# Side-chain replacements in a nanobody against an FeS cluster biogenesis protein

The target was an FeS cluster biogenesis domain-containing protein from Actinomycetota, possibly a single domain of the full protein.

Target sequence: MITLTDTAAVKVKELLQAEGADDMALRVAVRPGGCSGFSYEMFFDSDIAADDEQANYGEDVRVVVDPASAQLLVGATLDYKDGLNQAGFNIINPNATRSCGCGQSFS

Starting nanobody (VHH) sequence: QLQLVESGGGLVQAGGSLRLSCTASGSVELMGWFRQGPGKEREFVAYIYWRAGITYYADSVKGRFTISRDNAKNTLYLQMNSLKSEDTAVYYCAASPYLGFNTPAVWGKGTRVTVSS

In silico complex, binder last:
């Protein structure tokens, strides 16, 4: 199961509240594609399946991952960074062998 | 397939203002502006979470540039004020159907901004 840093969880809560989507979950998925063979999808989803893996961060943030993606995300971390050279969500995945030059996928 | 069309570039004197537009052909969760100056690497300018309206800016443009959107027109704007010669670049619109840039972003062809002293 993917783990959110404290900063990532706070940012997800901020987005959920600003959208009025407090009943939705953050879906994280790994899909085939990208220059290194895999890409990540993150979006708010209300359709939660019985076999989804779930994690809660406080009362307001639920993370869901489909079973196939969960296997590829074992030990992975979702972080959020504010900074001059790098901004936004970043996935650190120990299952990746390399990143492509875009930094958006793993193989 | 999501497509992006930028407009609004041109020649402007230092201290002047310019407004860039970018129209998306489909749904987006994240949109932003990047720029590439002569002989430089592409750099981040600003982005907006589409539905939430939350914005973030590079330090070099804070207080001078404003990013905004019009949901009805599916259009992103960049209002550039107090322009400097170092703002000279090709400005690219970027978008993602997801909440992060961990997926391939879609890019426009760019619009050139030249700031003369």
């Amino acid at each position: 199961m993917i783990t959110l840093t404290d900063t990532a969880a706070v940012k997800v809560k901020e987005l959920l509240q600003a959208e009025g989507a407090d009943d939705m979950a953050l879906r994280v998925a790994v899909r085939p594609g990208g220059c290194s063979g895999f890409s990540y999808e993150m979006f708010f989803d209300s359709d939660i399946a019985a076999d989804d893996e779930q994690a809660n961060y406080g009362e307001d943030v639920r993370v869901v991952v489909d079973p196939a993606s969960a296997q590829l995300l074992v030990g992975a971390t979702l972080d959020y960074k504010d900074g001059l050279n790098q901004a936004g969500f970043n996935i650190i995945n120990p299952n990746a062998t390399r990143s492509c030059g875009c930094g958006q996928s793993f193989s | 397939q999501l497509q992006l069309v930028e407009s609004g570039g041109g020649l402007v004197q230092a201290g002047g203002s310019l407004r860039l537009s970018c129209t998306a052909s489909g749904s987006v969760e994240l949109m932003g502006w990047f720029r590439q100056g002569p002989g430089k690497e592409r750099e981040f300018v600003a982005y907006i979470y589409w539905r939430a309206g939350i914005t973030y800016y590079a330090d070099s443009v804070k207080g001078r540039f404003t990013i905004s959107r019009d949901n009805a027109k599916n259009t992103l704007y960049l209002q550039m004020n107090s322009l400097k010669s170092e703002d000279t670049a090709v400005y690219y619109c970027a978008a993602s159907p997801y909440l992060g840039f961990n997926t391939p972003a879609v890019w426009g062809k760019g619009t050139r901004v030249t700031v003369s002293s």

The site on the target comprised a helical face from Lys11 to Glu19, a strand from Phe38 to Phe44, and a loop between the strand residues Tyr80 and Phe89. Numbering is sequential along each chain and follows no antibody scheme.

Every structure and binding outcome here was predicted computationally, not measured. Each mutant was made from, and compared with, the best design up to that point, called the template.

## L99F

With L99F in place, the binder was predicted to bind far worse. Leu99 had formed a backbone-to-backbone hydrogen bond with target Met42 and nestled against Met42, Phe43 and Phe44. The mutant could not be placed reliably on the target. Phenylalanine is also hydrophobic, so its larger, rigid ring was probably the difficulty.

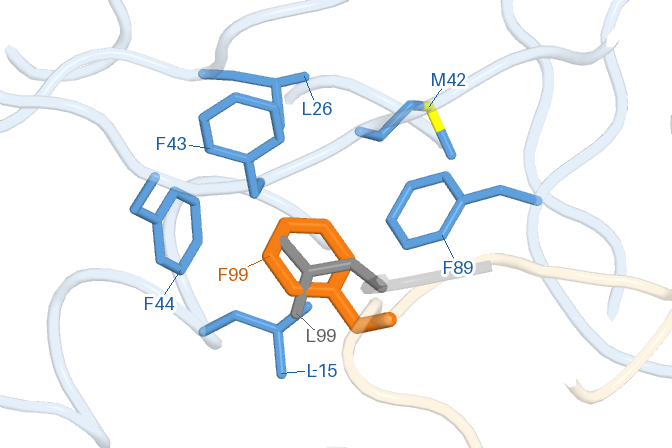
L99F beside target Met42, Phe43 and Phe44, with the old side chain gray, the new one orange and target residues blue. Dashes in these pictures mark polar contacts in a single prediction; the discussion ignores those that don't recur across predictions.

## N102V

The predicted change in binding for N102V was a decrease. Asn102 had only grazed the target, around Tyr40, Phe89 and Ile91, yet the mutant had no dependable binding arrangement. Such light contacts did not explain the loss.

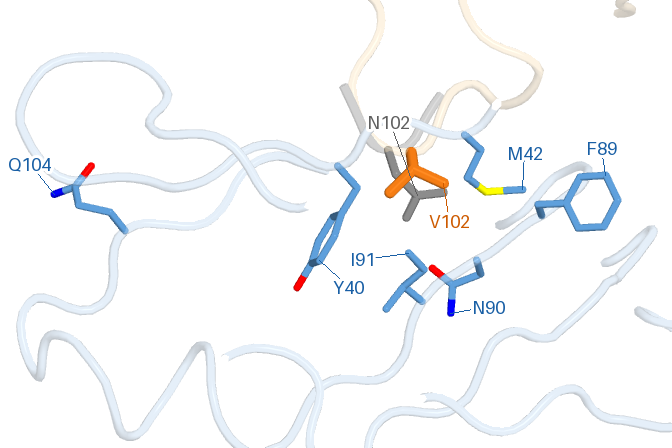
N102V near target Tyr40, Phe89, Asn90 and Ile91.

## G100A+T103D

The G100A+T103D mutant was modelled to associate far more readily than the template. Gly100 had merely brushed target Met42, whereas Ala100 rested on Phe89. Thr103 had leaned on target Tyr40; Asp103 formed a backbone-to-backbone hydrogen bond with it, touched Gly34 and hydrogen-bonded to the backbone of Cys35.

A methyl group against an aromatic ring and added hydrogen bonding could both have helped, but their contributions were not separated. This mutant became the template.

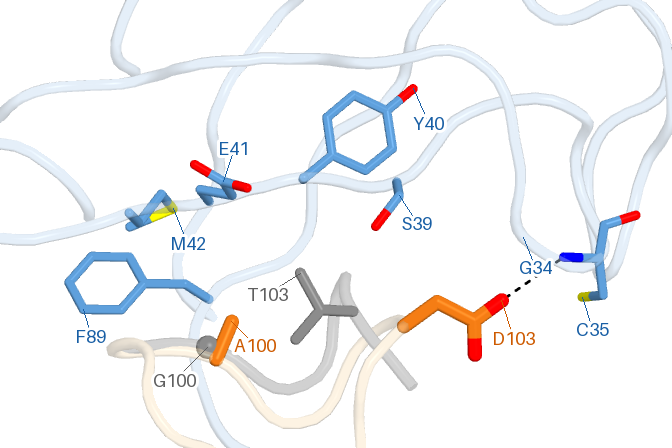
G100A+T103D with target Gly34, Cys35, Tyr40, Met42 and Phe89.

## Y47V+L99V

With Y47V+L99V in place, computed binding was far worse, and no reliable complex emerged. Tyr47 had hydrogen-bonded to target Tyr80 and lain against Ala87, while Leu99 had covered target Met42 to Phe44. Valine lacks tyrosine's hydroxyl and is shorter than either residue, so it may have fallen short at either patch.

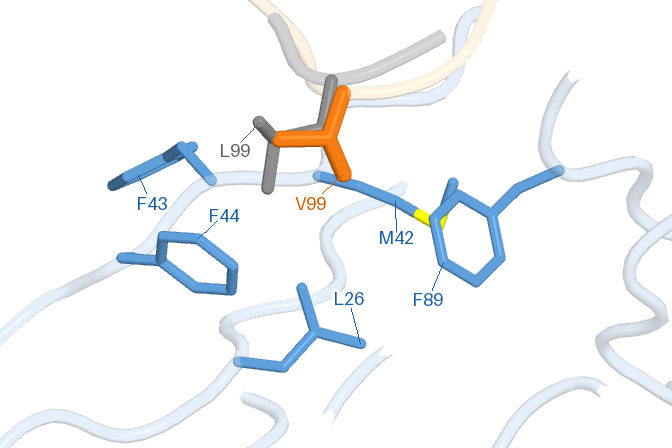
L99V with target Leu26, Met42, Phe43, Phe44 and Phe89.

## Y47M+L99V

For Y47M+L99V, the prediction was a large decrease in binding, again without a trustworthy placement. Methionine offered more reach than valine toward target Ala87, but no hydroxyl for Tyr80. Suspicion fell on the shared L99V, although both mutants had also lost the binder's Tyr47.

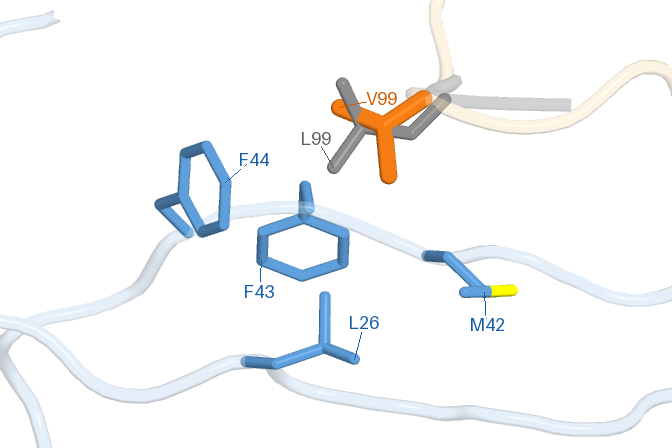
L99V beside target Leu26, Met42, Phe43 and Phe44.

## Y98K+A100M

The Y98K+A100M mutant was predicted to associate far less readily than the template. Tyr98 had lain across target Glu41, Met42 and Phe43, and Ala100 against Phe89; the new contacts were uncertain. Lysine might in principle pair with Glu41, but it lacks a broad ring, and methionine may have been too bulky for alanine's place.

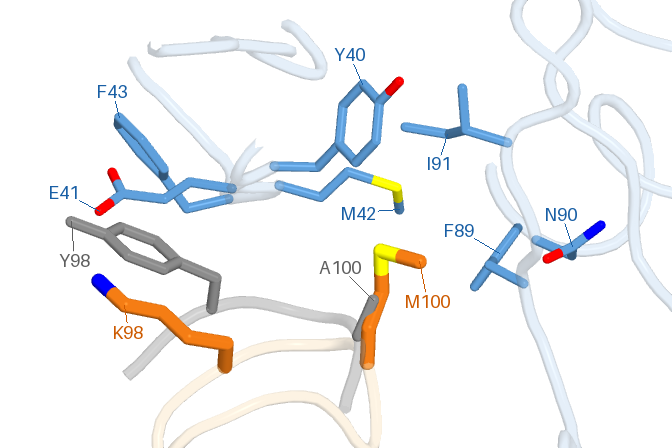
Y98K+A100M with target Glu41, Met42, Phe43 and Phe89.

## Y49M+Y98H

Carrying Y49M+Y98H, the binder was expected to bind far worse, and its position on the target was unresolved. Tyr49 had spanned target Leu15 and Phe89, while Tyr98 had covered Glu41 to Phe43. Methionine has no ring and histidine a smaller, more polar one, suggesting that aromatic surface mattered at one or both positions.

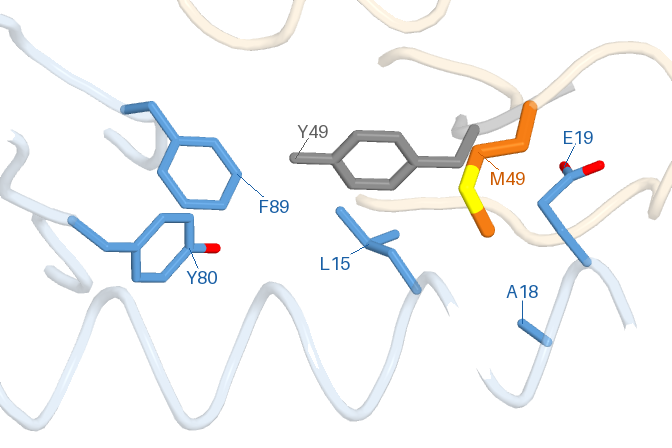
Y49M near target Leu15, Tyr80 and Phe89.

## Y49F+L99M

The computed effect of Y49F+L99M was a decrease in binding. Phe49 kept tyrosine's contacts with target Leu15 and Phe89 and added Tyr80. Met99 preserved both the backbone hydrogen bond and the packing along target Met42 to Phe44.

The contacts therefore did not account for the result. The missing hydroxyl, or the cost of ordering a flexible methionine, might have contributed.

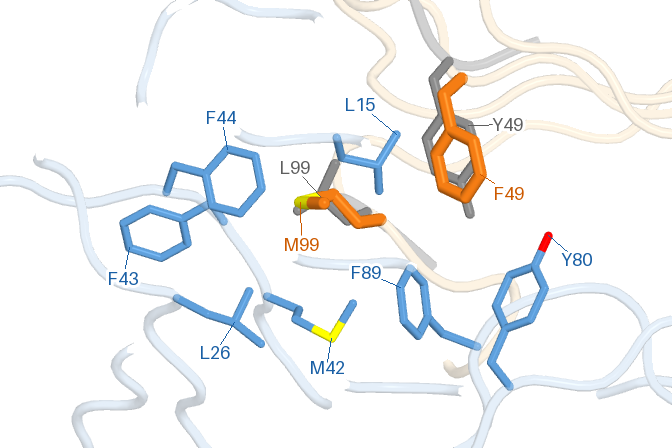
Y49F+L99M with target Leu15, Met42, Phe44, Tyr80 and Phe89.

## Y47W+Y56D

The Y47W+Y56D mutant was modelled to associate about as readily as the template. Trp47 gave up the hydrogen bond to target Tyr80 but covered Gly88 as well as Ala87. Tyr56 had hydrogen-bonded to target Lys11 and Glu14; Asp56 instead made a salt bridge with Lys11 and a hydrogen bond to Tyr80. Binder Tyr49 and Ile54 also reached target Lys11 and Leu15, respectively.

Gains and losses seemed to cancel, and neither replacement was kept.

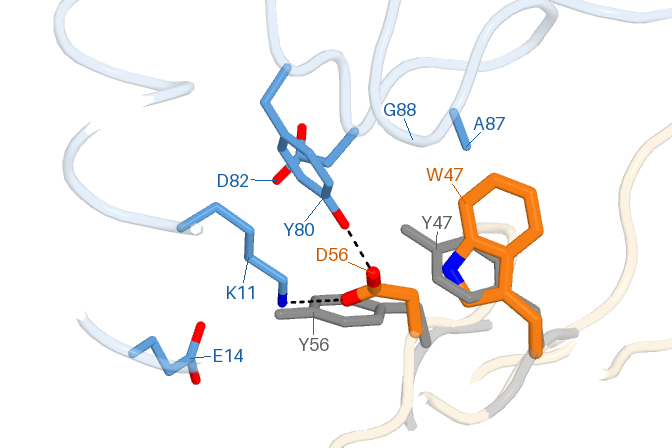
Y47W+Y56D with target Lys11, Glu14, Tyr80, Ala87 and Gly88.

## Y98D

With Y98D in place, predicted binding was far worse. Tyr98 had contacted target Glu41, Met42 and Phe43, but Asp98 retained only Glu41, setting two acidic groups together. Lost ring packing and charge repulsion were the likely causes.

Elsewhere, binder Asp103 lost its hydrogen bond to target Cys35. Binder Phe34 reached target Ala87, and binder Phe44 formed a backbone hydrogen bond with target Leu84, evidently without compensating.

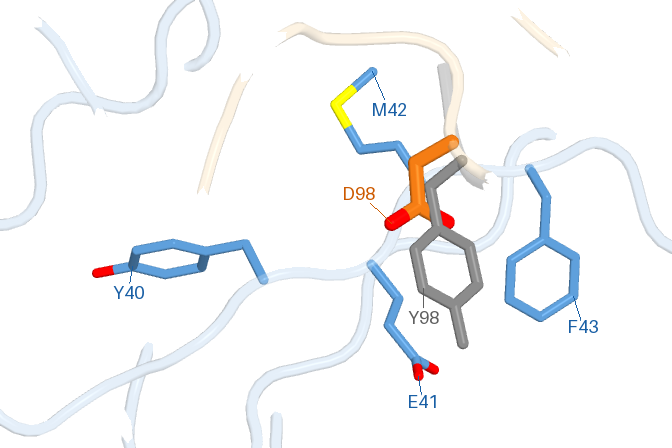
Y98D beside target Tyr40, Glu41, Met42 and Phe43.

## R51Y+N102Y

For R51Y+N102Y, modelled binding decreased. Arg51 had formed a salt bridge with target Glu19, whereas Tyr51 found no lasting partner. Tyr102 engaged more than asparagine had, resting on target Tyr40 and hydrogen-bonding to the backbone of Ile91. Meanwhile, binder Tyr49 lost target Phe89, and Asp103 lost its bond to target Cys35.

The missing charge pair may have outweighed the gains, though either replacement could have been responsible.

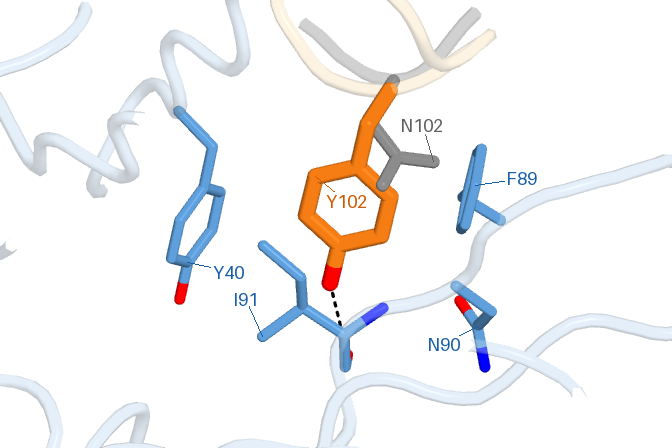
N102Y with target Tyr40, Phe89, Asn90 and Ile91.

## Y56K

The Y56K mutant was predicted to associate more readily than the template. In place of tyrosine's hydrogen bonds to target Lys11 and Glu14, Lys56 lay against target Asp82 and formed a salt bridge with it. A long, positive side chain plausibly suited this acidic loop residue.

Binder Phe34, Tyr49 and Ile54 gained contacts with target Ala87, Lys11 and Leu15, respectively, although Asp103 lost its bond to target Cys35. Y56K joined the template.

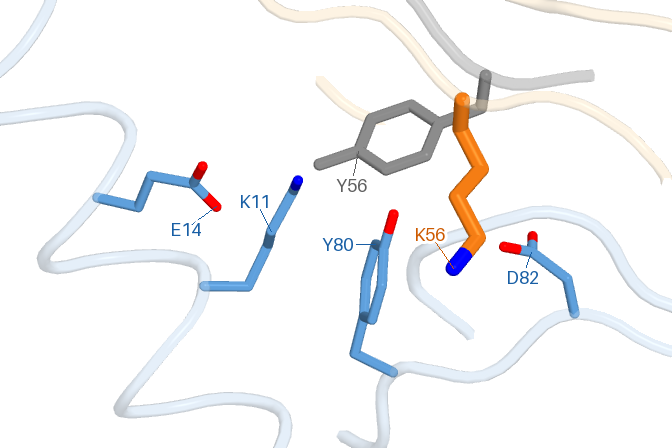
Y56K with target Lys11, Glu14, Tyr80 and Asp82.

## L99W

With L99W in place, the binder was computed to bind far worse. Leucine's fit against target Met42 to Phe44 gave way to no credible arrangement. As with phenylalanine, the space apparently could not accommodate an aromatic ring.

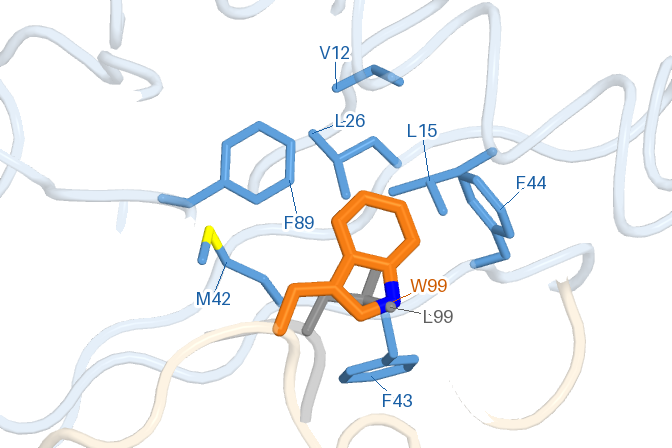
L99W among target Leu15, Leu26, Met42, Phe44 and Phe89.

## A52K+D103F

The predicted change for A52K+D103F was a large decrease in binding, with no settled complex. Ala52 had lightly touched target Leu15, Ala18 and Glu19, and the backbone of Asp103 had hydrogen-bonded to target Ser39 in this template. Lysine may have crowded the helix, or phenylalanine may have suited the polar surroundings poorly.

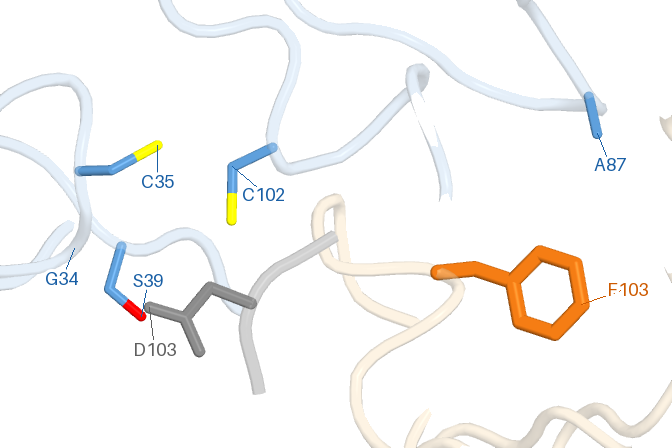
D103F, overlaid on the template's pose, near target Gly34, Cys35 and Ser39.

## Y49L+K56L

The Y49L+K56L mutant was expected to associate far less readily than the template, and could not be positioned with confidence. Tyr49 had contacted target Lys11, Leu15 and Phe89, while Lys56 had paired with Asp82. Leucine supplies neither a ring nor a charge, and either absence could have been costly.

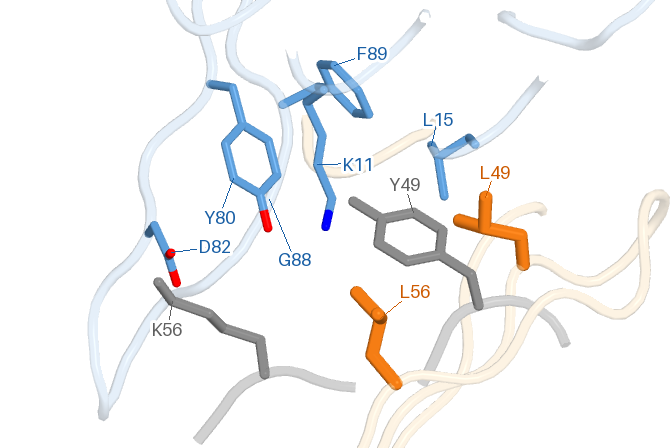
Y49L+K56L with target Lys11, Leu15, Asp82 and Phe89.

## D103H+P104E

With D103H+P104E in place, the binder was predicted to bind better. Asp103 had bonded to target Ser39 through its backbone, and Pro104 had only skimmed Ser39 and Tyr40. Both His103 and Glu104 hydrogen-bonded to Ser39, with the histidine also resting against it. In addition, binder Glu29 no longer sat close to the like-charged target Glu19.

Added polar contact and reduced repulsion may both have helped, and the two replacements were kept together.

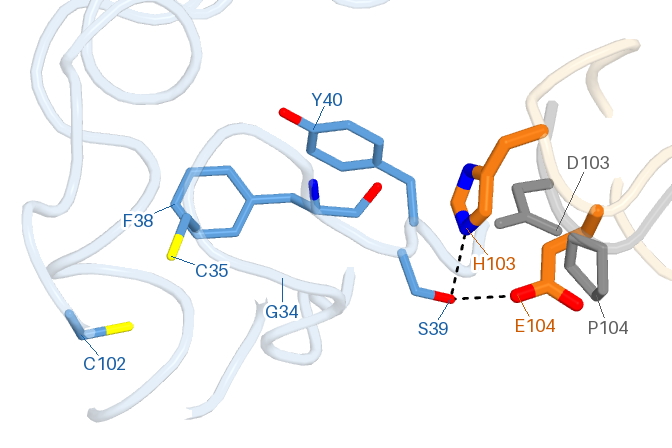
D103H+P104E with target Cys35, Phe38, Ser39 and Tyr40.

## The resulting design

The best design carried G100A+Y56K+T103H+P104E relative to the start, with position 103 having passed through aspartate. It was predicted to bind far better than the starting nanobody, and its interface was modelled with confidence.

Final sequence: QLQLVESGGGLVQAGGSLRLSCTASGSVELMGWFRQGPGKEREFVAYIYWRAGITKYADSVKGRFTISRDNAKNTLYLQMNSLKSEDTAVYYCAASPYLAFNHEAVWGKGTRVTVSS

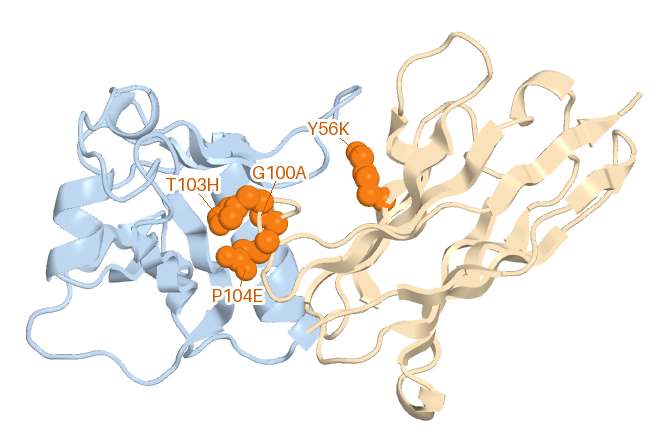
The whole final complex, with the target pale blue, the binder pale orange and side chains that differ from the start as orange spheres.

## What this target wants from a binder

Along the target strand from Glu41 to Phe44, the predictions favored tyrosine at binder position 98 and leucine at 99. Single replacements gave the clearest warnings here: avoid aspartate at 98 and large aromatic rings at 99. Valine and methionine at 99 also accompanied losses, but only in double mutants.

Toward the target's loop and helix, the predictions favored positive charges opposite acidic residues: Lys56 for Asp82 and, less certainly, Arg51 for Glu19. They also favored keeping binder Tyr49 against target Leu15 and Phe89, and an aromatic residue at 47 against target Ala87, though neither position was varied alone.

Paired replacements further pointed to a small alanine at 100 against target Phe89, and hydrogen-bonding residues at 103 and 104 near target Ser39. Asparagine remained preferable at binder position 102. Overall, the predictions favored matching size and charge to each patch, and gave no support to simply adding hydrophobic bulk.